The target was a C40 family peptidase from Dialister.

Target sequence: MLENKDFTDLLGIPFDKVKCWELVQEVYRRNHVHLPNYDEIPCIGEKYKYTGFAPVKEPSEGDICVYDLLGHGVDHAAVYLGNNMIIHATVPNGVCIERFSRYRPRLKGVYRYGNTRH

Starting nanobody (VHH), numbered sequentially along the chain: QVQLVESGGGLVQAGGSLRLSCAASGSNIRLATMGWYRQAPGKQREVVATSARSGRIIYADSVKGRFTISRDNDKNTVDLQMNNLKPEDTADYYCRAIRLDSEGLTVDYWGQGTQVTVSS

The two are predicted to dock like this:
């Protein structure tokens, strides 16, 4: 659940300046959660001992969506904003808000932070 | 409905200066992130500078200290002052406006471009 959803100042920031995981970290930081740096896009619900994340079947606001865009394994992450929308950093467009459904064919997992507090 | 028109391009000798201007119509740039991009022949389009509605400004490393982006929300324009120009700055320069539509999705607008040629 995102208390702060105003990201309009981030739109268009080039990928060279803010990569996909860094954008996820910034969305979470604005909501008072500090996510760690990773060498790779994390498979958060796989073999990690990170507390606070659980895999979920369908996205809700604030969930992290991970993708295999290039066919070589998980290589991309976005934050679900609700209403069939994600925010993510992309190479061609920089930071942008797009339809979740556009990227669903490449979706590899959805992960929820703090879902045990429901 | 939104149009972006670039002007100010041309031929200039290395070390010279040019000022590009982008005039917007059909949308108030106060609501948008404005940017300048360039594409040299045979290369991919790259960012030069962006000016977010918040006032955040970002430059490509190759132009820092030489180029200055500025916006004028009252005139609905965004300019790029280019100083100490180098042959490597030769490219088509494009203005970009980024905002959200009424549903909250990103919408892009691009100008037609203006050519900058820097001779040695």
């Amino acid at each position: 659940m995102l208390e702060n959803k105003d990201f309009t100042d981030l739109l268009g920031i080039p990928f060279d300046k803010v990569k996909c995981w860094e954008l996820v970290q910034e969305v979470y930081r604005r909501n008072h959660v500090h996510l760690p740096n990773y060498d790779e896009i994390p498979c958060i619900g796989e073999k990690y001992k990170y507390t606070g994340f659980a895999p979920v079947k369908e996205p809700s606001e604030g969930d992290i969506c991970v993708y295999d865009l290039l066919g070589h394994g998980v290589d991309h992450a976005a934050v679900y904003l609700g209403n069939n929308m994600i925010i993510h950093a992309t190479v061609p467009n920089g930071v942008c808000i797009e339809r979740f459904s556009r990227y669903r064919p490449r979706l590899k997992g959805v992960y929820r932070y703090g879902n045990t507090r429901h | 409905q939104v149009q972006l028109v670039e002007s100010g391009g041309g031929l200039v000798q290395a070390g010279g200066s040019l000022r590009l201007s982008c005039a917007a119509s059909g949308s108030n740039i106060r609501l948008a992130t404005m940017g300048w991009y360039r594409q040299a022949p045979g290369k991919q389009r790259e960012v030069v500078a962006t000016s977010a509605r918040s006032g955040r400004i970002i430059y490509a490393d190759s132009v820092k200290g030489r180029f200055t982006i500025s916006r004028d929300n009252d005139k609905n324009t965004v300019d790029l002052q280019m100083n100490n120009l180098k042959p490597e700055d030769t490219a088509d320069y494009y203005c970009r406006a980024i905002r959200l539509d009424s549903e909250g999705l990103t919408v892009d607008y691009w100008g037609q471009g203006t050519q900058v040629t820097v001779s040695s």

All structures and outcomes here came from computational prediction, and none was measured in an experiment.

## Step 1: Thr106

The first edit was threonine 106 to serine, in the binder's CDR3. The threonine lay against target Cys96 and Ile97 and hydrogen-bonded to the Ile97 backbone through both its main chain and its side chain.

The edit was predicted to stabilize the complex, and this design became the incumbent. Serine preserved all of those contacts. Elsewhere, binder Thr50 replaced Ile58 against target Pro14, and binder Arg96 settled against target Asn93. Dropping the methyl while keeping the hydroxyl may have let the nanobody seat more comfortably.

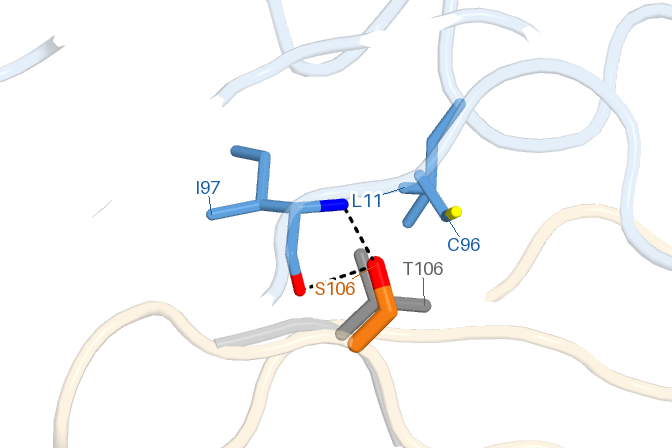
Threonine 106 to serine, with the old side chain in gray, the new one in orange, and target Leu11, Cys96 and Ile97 in blue. The close-ups each come from a single predicted structure, whose polar contacts are dashed; the text counts only contacts that most of the models share.

## Step 2: Ala52

In CDR2, alanine 52 to serine altered a residue that only grazed target Asp9.

The change was predicted to be tolerated, without benefit, so the incumbent stayed. Serine made the same marginal contact, and its hydroxyl apparently found no useful partner.

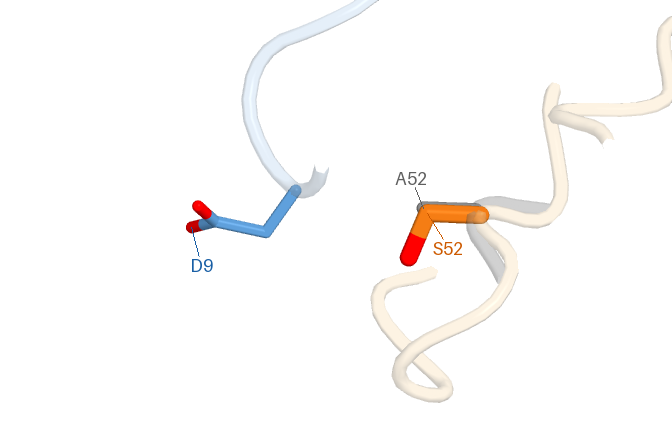
Alanine 52 to serine, beside target Asp9.

## Step 3: Ser106

Serine 106 to tryptophan replaced the small CDR3 residue that rested on target Cys96 and Ile97 and bonded to the latter's backbone.

This was predicted to be severely damaging, and serine was retained. The variant could not be placed reliably on the target. A bulky indole probably could not fit where the binder's main chain ran so close to the target strand, nor reproduce the hydroxyl's bond.

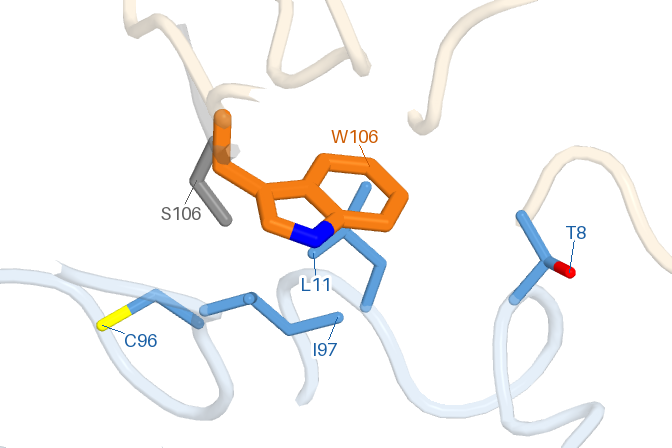
Serine 106 to tryptophan, overlaid on the incumbent's pose with target Thr8, Leu11, Cys96 and Ile97.

## Step 4: Gly104

The next edit, glycine 104 to valine, fell at a CDR3 position in faint contact with target Met85 and Ile97.

Binding was predicted to weaken sharply, and the edit was dropped. No dependable binding arrangement emerged. Glycine can adopt backbone angles that are costly for a branched residue, so it may have been needed for the shape of the loop.

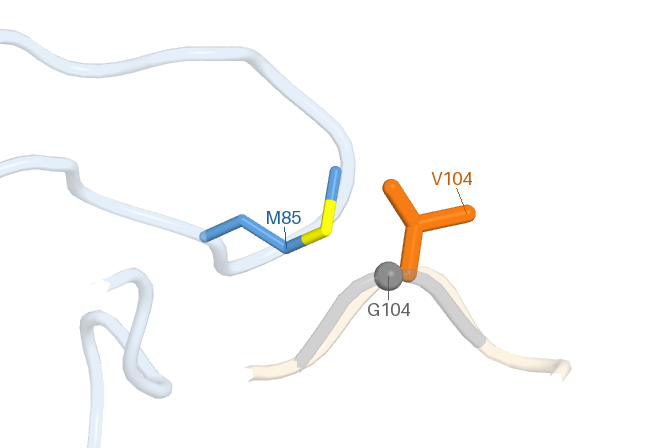
Glycine 104 to valine, near target Met85.

## Step 5: Ser106

Serine 106 to glutamine put a longer polar side chain at the CDR3 site that touched target Cys96 and hydrogen-bonded to Ile97.

The prediction was a strongly destabilized complex, which left the incumbent in place. Glutamine still touched both residues and bonded to the Ile97 backbone, but the bond between the two main chains disappeared. Binder Thr33 switched its hydrogen bond from target Leu11 to Thr8, and binder Ala52 met target Asp9, while the packing gained in step 1 was lost. Making room for the longer side chain seems to have pried the backbones apart and shifted the interface.

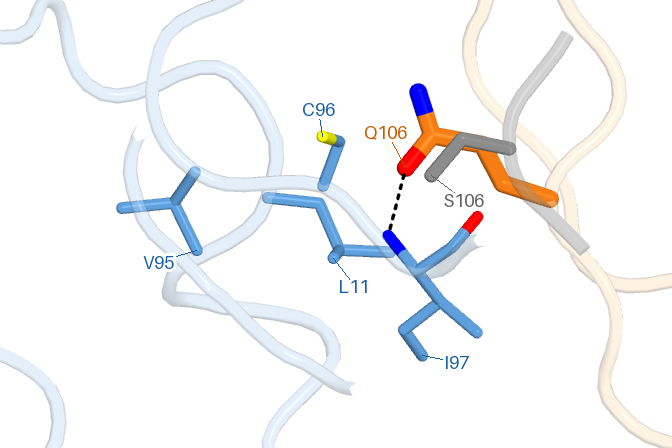
Serine 106 to glutamine, with target Leu11, Val95, Cys96 and Ile97.

## Step 6: Ile58

Isoleucine 58 to threonine changed a CDR2 residue that leaned on target Ile13 and Lys17.

This edit was predicted to be advantageous and joined Ser106 in the incumbent. Threonine contacted target Pro14 and Lys17, and binder Ser54 came against target Asp9. A smaller, more polar side chain may have fitted better along this target loop, where a proline ring lay near a charged lysine.

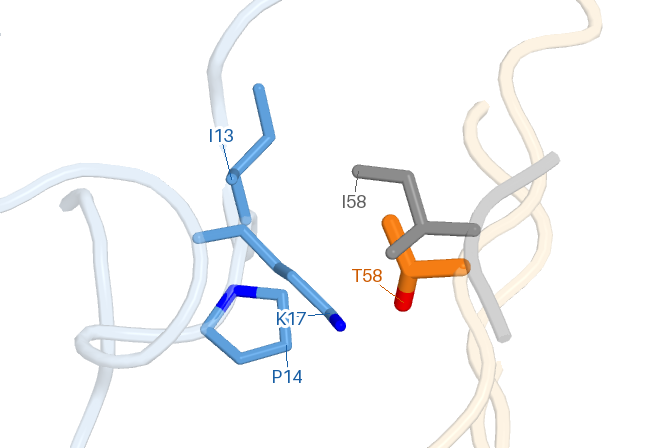
Isoleucine 58 to threonine, with target Ile13, Pro14 and Lys17.

## Step 7: Arg53

Also in CDR2, arginine 53 to tyrosine replaced a residue that just brushed target Thr8.

Tyrosine was predicted to weaken binding and was not kept. Its ring lay against target Thr8 and Asp9, so added contact alone did not account for the result. One possibility was that arginine's positive charge had been useful near the target's acidic Asp6 and Asp9, even without a salt bridge.

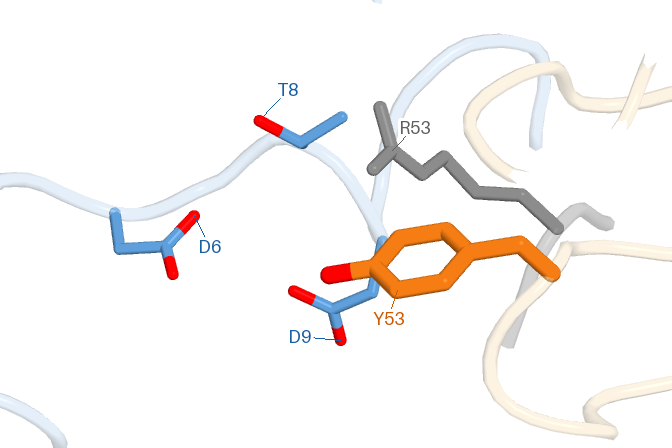
Arginine 53 to tyrosine, near target Asp6, Thr8 and Asp9.

## Step 8: Ser106

Serine 106 to phenylalanine introduced an aromatic ring into CDR3. In the incumbent, the serine touched target Cys96 and held its hydrogen bonds to the Ile97 backbone.

The edit was predicted to destabilize the complex greatly and was discarded. The nanobody docked differently, with Phe106 against target Lys5, Phe7, Thr8 and Leu81 and its backbone bonded to target Asn83. These contacts came at the expense of the original strand pairing, which probably had no room for the ring.

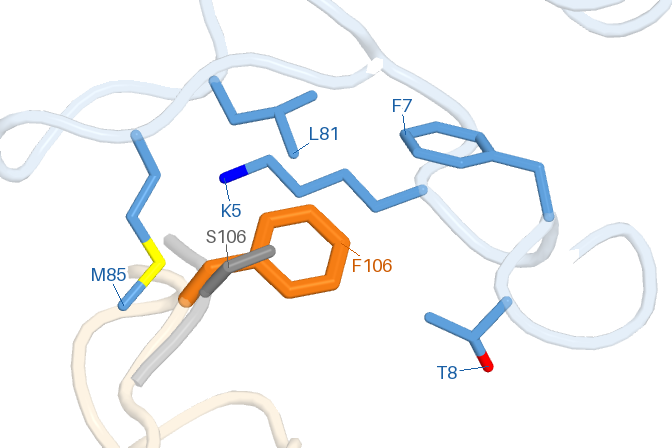
Serine 106 to phenylalanine, with the incumbent overlaid on the variant's pose beside target Lys5, Phe7, Thr8, Leu81 and Met85.

## Step 9: Ile98

The CDR3 edit isoleucine 98 to histidine changed a side chain in hydrophobic contact with target Leu11.

Predicted binding weakened markedly, so isoleucine remained. Histidine reached target Gly12 and Cys96 as well as Leu11, while binder Arg96 stopped packing against target Asn93. The polar imidazole likely paid a price for leaving water without gaining a hydrogen bond, making it a poor substitute for an aliphatic group beside leucine.

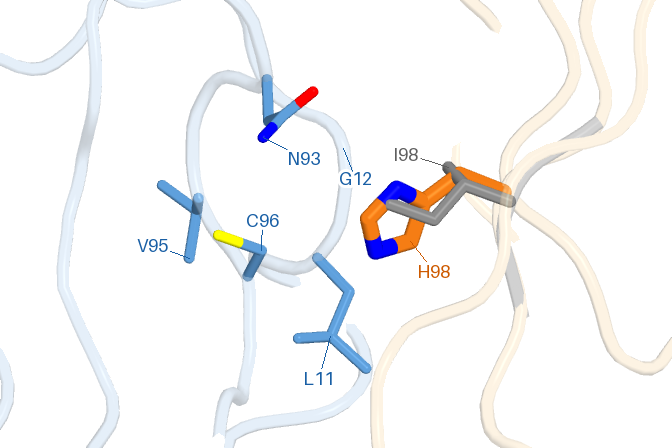
Isoleucine 98 to histidine, among target Leu11, Gly12, Asn93, Val95 and Cys96.

## Step 10: Ser106

Serine 106 to alanine removed only the hydroxyl, the group through which this CDR3 side chain bonded to the backbone of target Ile97, next to Cys96.

The loss was predicted to be highly damaging, and the incumbent stood. The modelled placement was too uncertain to assign contacts. Since alanine added no bulk, small size was evidently not enough here, and the hydroxyl's hydrogen bond was the likeliest missing ingredient.

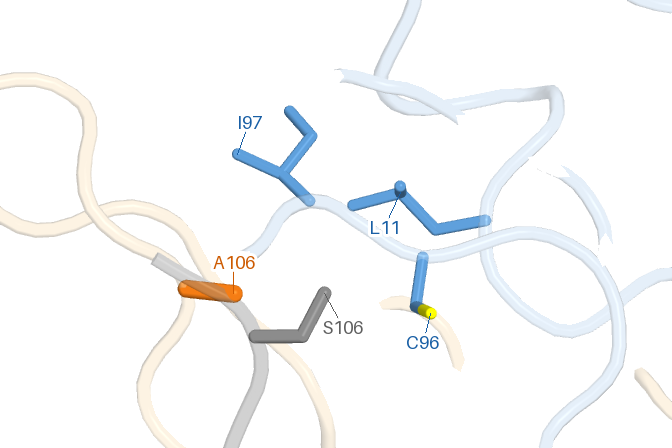
Serine 106 to alanine, with target Leu11, Cys96 and Ile97.

## Step 11: Arg96

At the base of CDR3, arginine 96 to glutamine replaced a residue that lay along target Asn93 and hydrogen-bonded to its backbone.

A large destabilization of the complex was predicted, and arginine was kept. Glutamine formed a hydrogen bond to Asn93, but the backbone bond and the packing were gone. The shorter, neutral amide probably could not match the reach of arginine or its attraction to a backbone carbonyl.

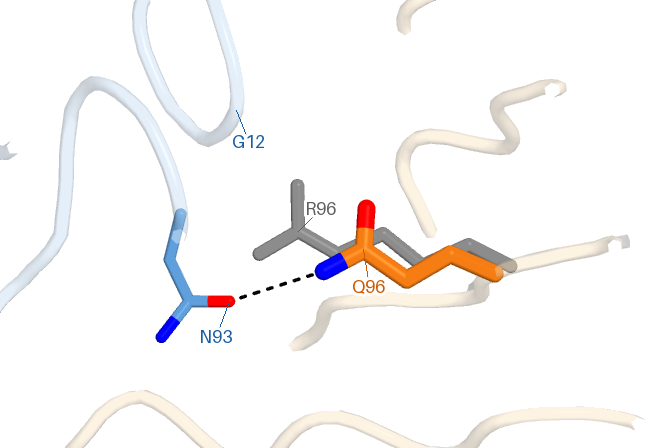
Arginine 96 to glutamine, with target Gly12 and Asn93.

## Step 12: Ser106

Serine 106 to isoleucine placed a branched hydrocarbon where the CDR3 serine met target Cys96 and bonded to the Ile97 backbone.

Isoleucine was predicted to weaken binding drastically and went no further. It yielded no trustworthy arrangement of the complex. Branching alone was an unlikely cause, because the starting threonine was also branched. Extra bulk and the absent hydroxyl offered an explanation consistent with the other edits at this position.

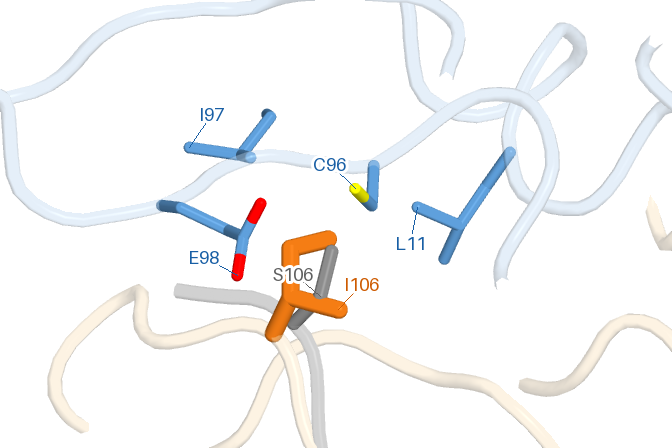
Serine 106 to isoleucine, overlaid on the incumbent's pose with target Leu11, Cys96, Ile97 and Glu98.

## Step 13: Ile29

Isoleucine 29 to valine shortened a CDR1 residue that had no consistent contact with the target.

The edit was predicted to strengthen binding and was carried forward with Thr58 and Ser106. Valine made no consistent contact either, and packing was lost between binder Ser54 and target Asp9 and between binder Leu100 and target Ile97. The contacts did not explain the gain, although an indirect effect on loop shape was possible.

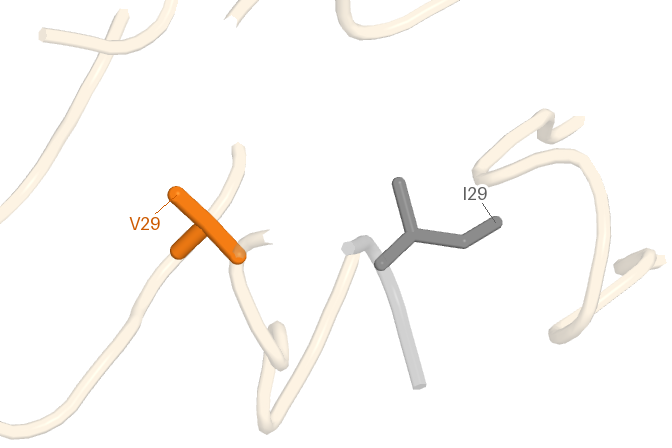
Isoleucine 29 to valine, with the earlier binder overlaid on the variant's pose and no target residue near enough to draw.

## Step 14: Gly104

Glycine 104 to lysine added a long, charged side chain where CDR3 skimmed target Met85 and Ile97.

The complex was predicted to be heavily destabilized, and glycine stayed. As with valine, the nanobody found no well-defined position. That two such different side chains fared alike suggested a need for glycine's flexibility or minimal size, though repulsion from target Arg99 could have added to lysine's cost.

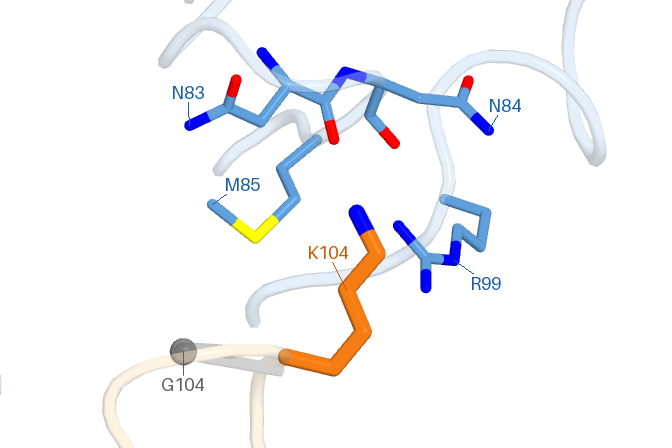
Glycine 104 to lysine, overlaid on the incumbent's pose with target Asn83, Asn84, Met85 and Arg99.

## Step 15: Leu105

Leucine 105 to phenylalanine enlarged the CDR3 residue that covered target Met85, Ile97, Glu98 and Arg99.

The ring was predicted to be tolerated but offered no clear advantage, so the incumbent kept leucine. Phenylalanine maintained the same contacts and extended to target Asn84. This patch appeared open enough for either hydrophobic shape, with leucine already covering the part that mattered.

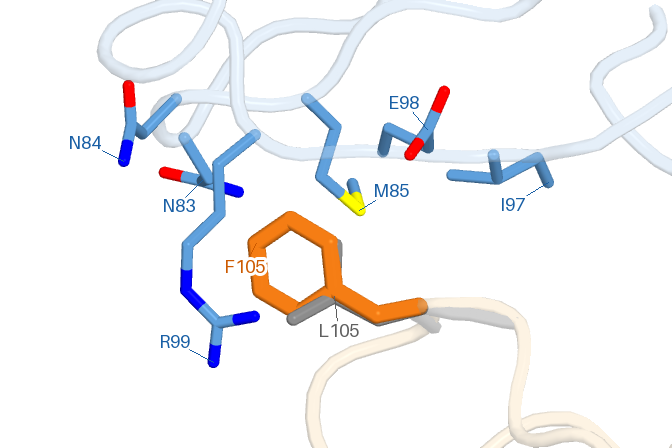
Leucine 105 to phenylalanine, with target Asn83, Asn84, Met85, Ile97, Glu98 and Arg99.

## Step 16: Ala52

Alanine 52 to glycine removed the CDR2 methyl group at the fringe of target Asp9.

Predicted binding was essentially unchanged, and the edit was not adopted. Glycine had no persistent target contact. Together with the serine result, this suggested that the position contributed little, at least among small residues.

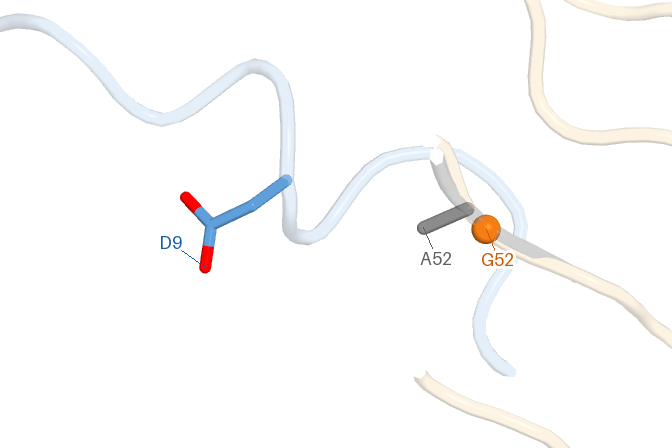
Alanine 52 to glycine, beside target Asp9.

## Step 17: Leu105

Leucine 105 to serine put a small polar residue at the CDR3 site spanning target Met85, Ile97, Glu98 and Arg99.

This edit was predicted to be damaging, and leucine was retained. Serine packed only against Met85 and added a hydrogen bond to the Ile97 backbone. Binder Thr58 gained contact with target Ile13, but binder Thr50 and Ser106 lost their packing against target Pro14 and Ile97, respectively. The new bond apparently could not replace the nonpolar coverage that leucine and phenylalanine both provided.

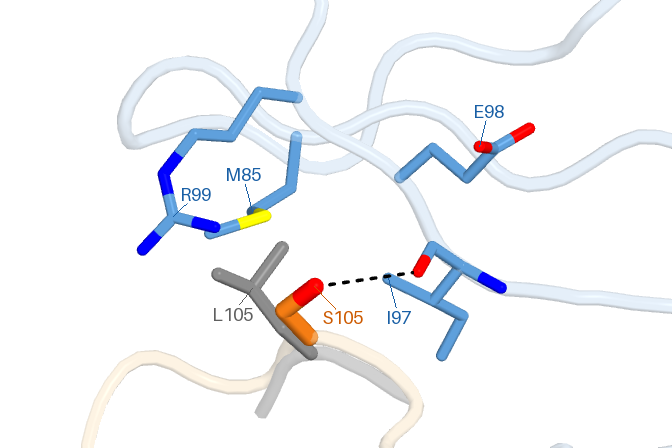
Leucine 105 to serine, with target Met85, Ile97, Glu98 and Arg99.

## The final design and the target's preferences

The best design was the incumbent from step 13, which combined threonine 106 to serine, isoleucine 58 to threonine and isoleucine 29 to valine. Together these edits were predicted to stabilize the complex greatly relative to the start, and the interface was modelled with confidence.

Final sequence: QVQLVESGGGLVQAGGSLRLSCAASGSNVRLATMGWYRQAPGKQREVVATSARSGRITYADSVKGRFTISRDNDKNTVDLQMNNLKPEDTADYYCRAIRLDSEGLSVDYWGQGTQVTVSS

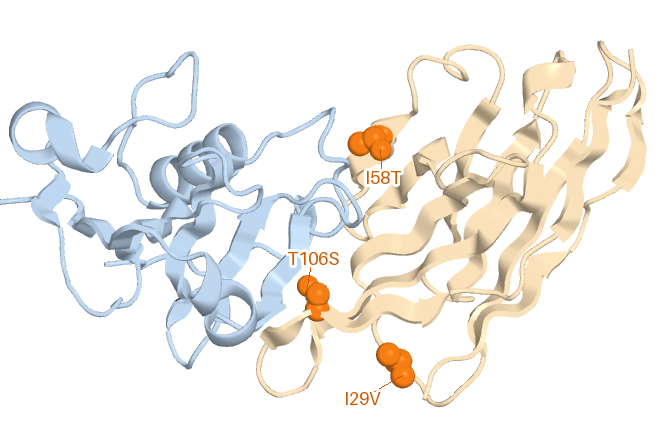
The whole final complex, with the target in pale blue, the binder in pale orange and the side chains that differ from the start as orange spheres.

The predictions favored a CDR3 paired backbone to backbone with the target strand at Ile97. Binder position 106 called for a small side chain with a hydroxyl, with serine ahead of threonine. Next to it, position 105 suited a large hydrophobic residue, leucine or phenylalanine, over target Met85 and Ile97 through Arg99, and position 104 favored glycine. Binder Ile98 supplied the preferred aliphatic contact with target Leu11, and binder Arg96 the long hydrogen-bond donor for the backbone of target Asn93.

A second patch centred on target Pro14 and Lys17, where threonine was favored over isoleucine at binder position 58. Binder Val47 and Thr50 lay against the proline, while binder Asp61 and the backbone of Tyr59 engaged the lysine. Further salt bridges joined binder Arg56 to target Asp9 and binder Glu103 to target Arg99, and binder Thr33 and Leu100 contacted target Leu11. These supporting residues were never edited, so their individual worth remained untested. Away from the main contacts, the binder did better with valine at 29 and accepted alanine, serine or glycine at 52.

The predictions argued against adding bulk or losing the hydroxyl at binder position 106, adding a side chain at 104, and using histidine at 98, serine at 105, glutamine at 96 or tyrosine at 53. Extra contact was a poor guide to improvement. What they favored was modest trimming of side chains that left the CDR3 hydrogen bonds and its main hydrophobic contacts intact.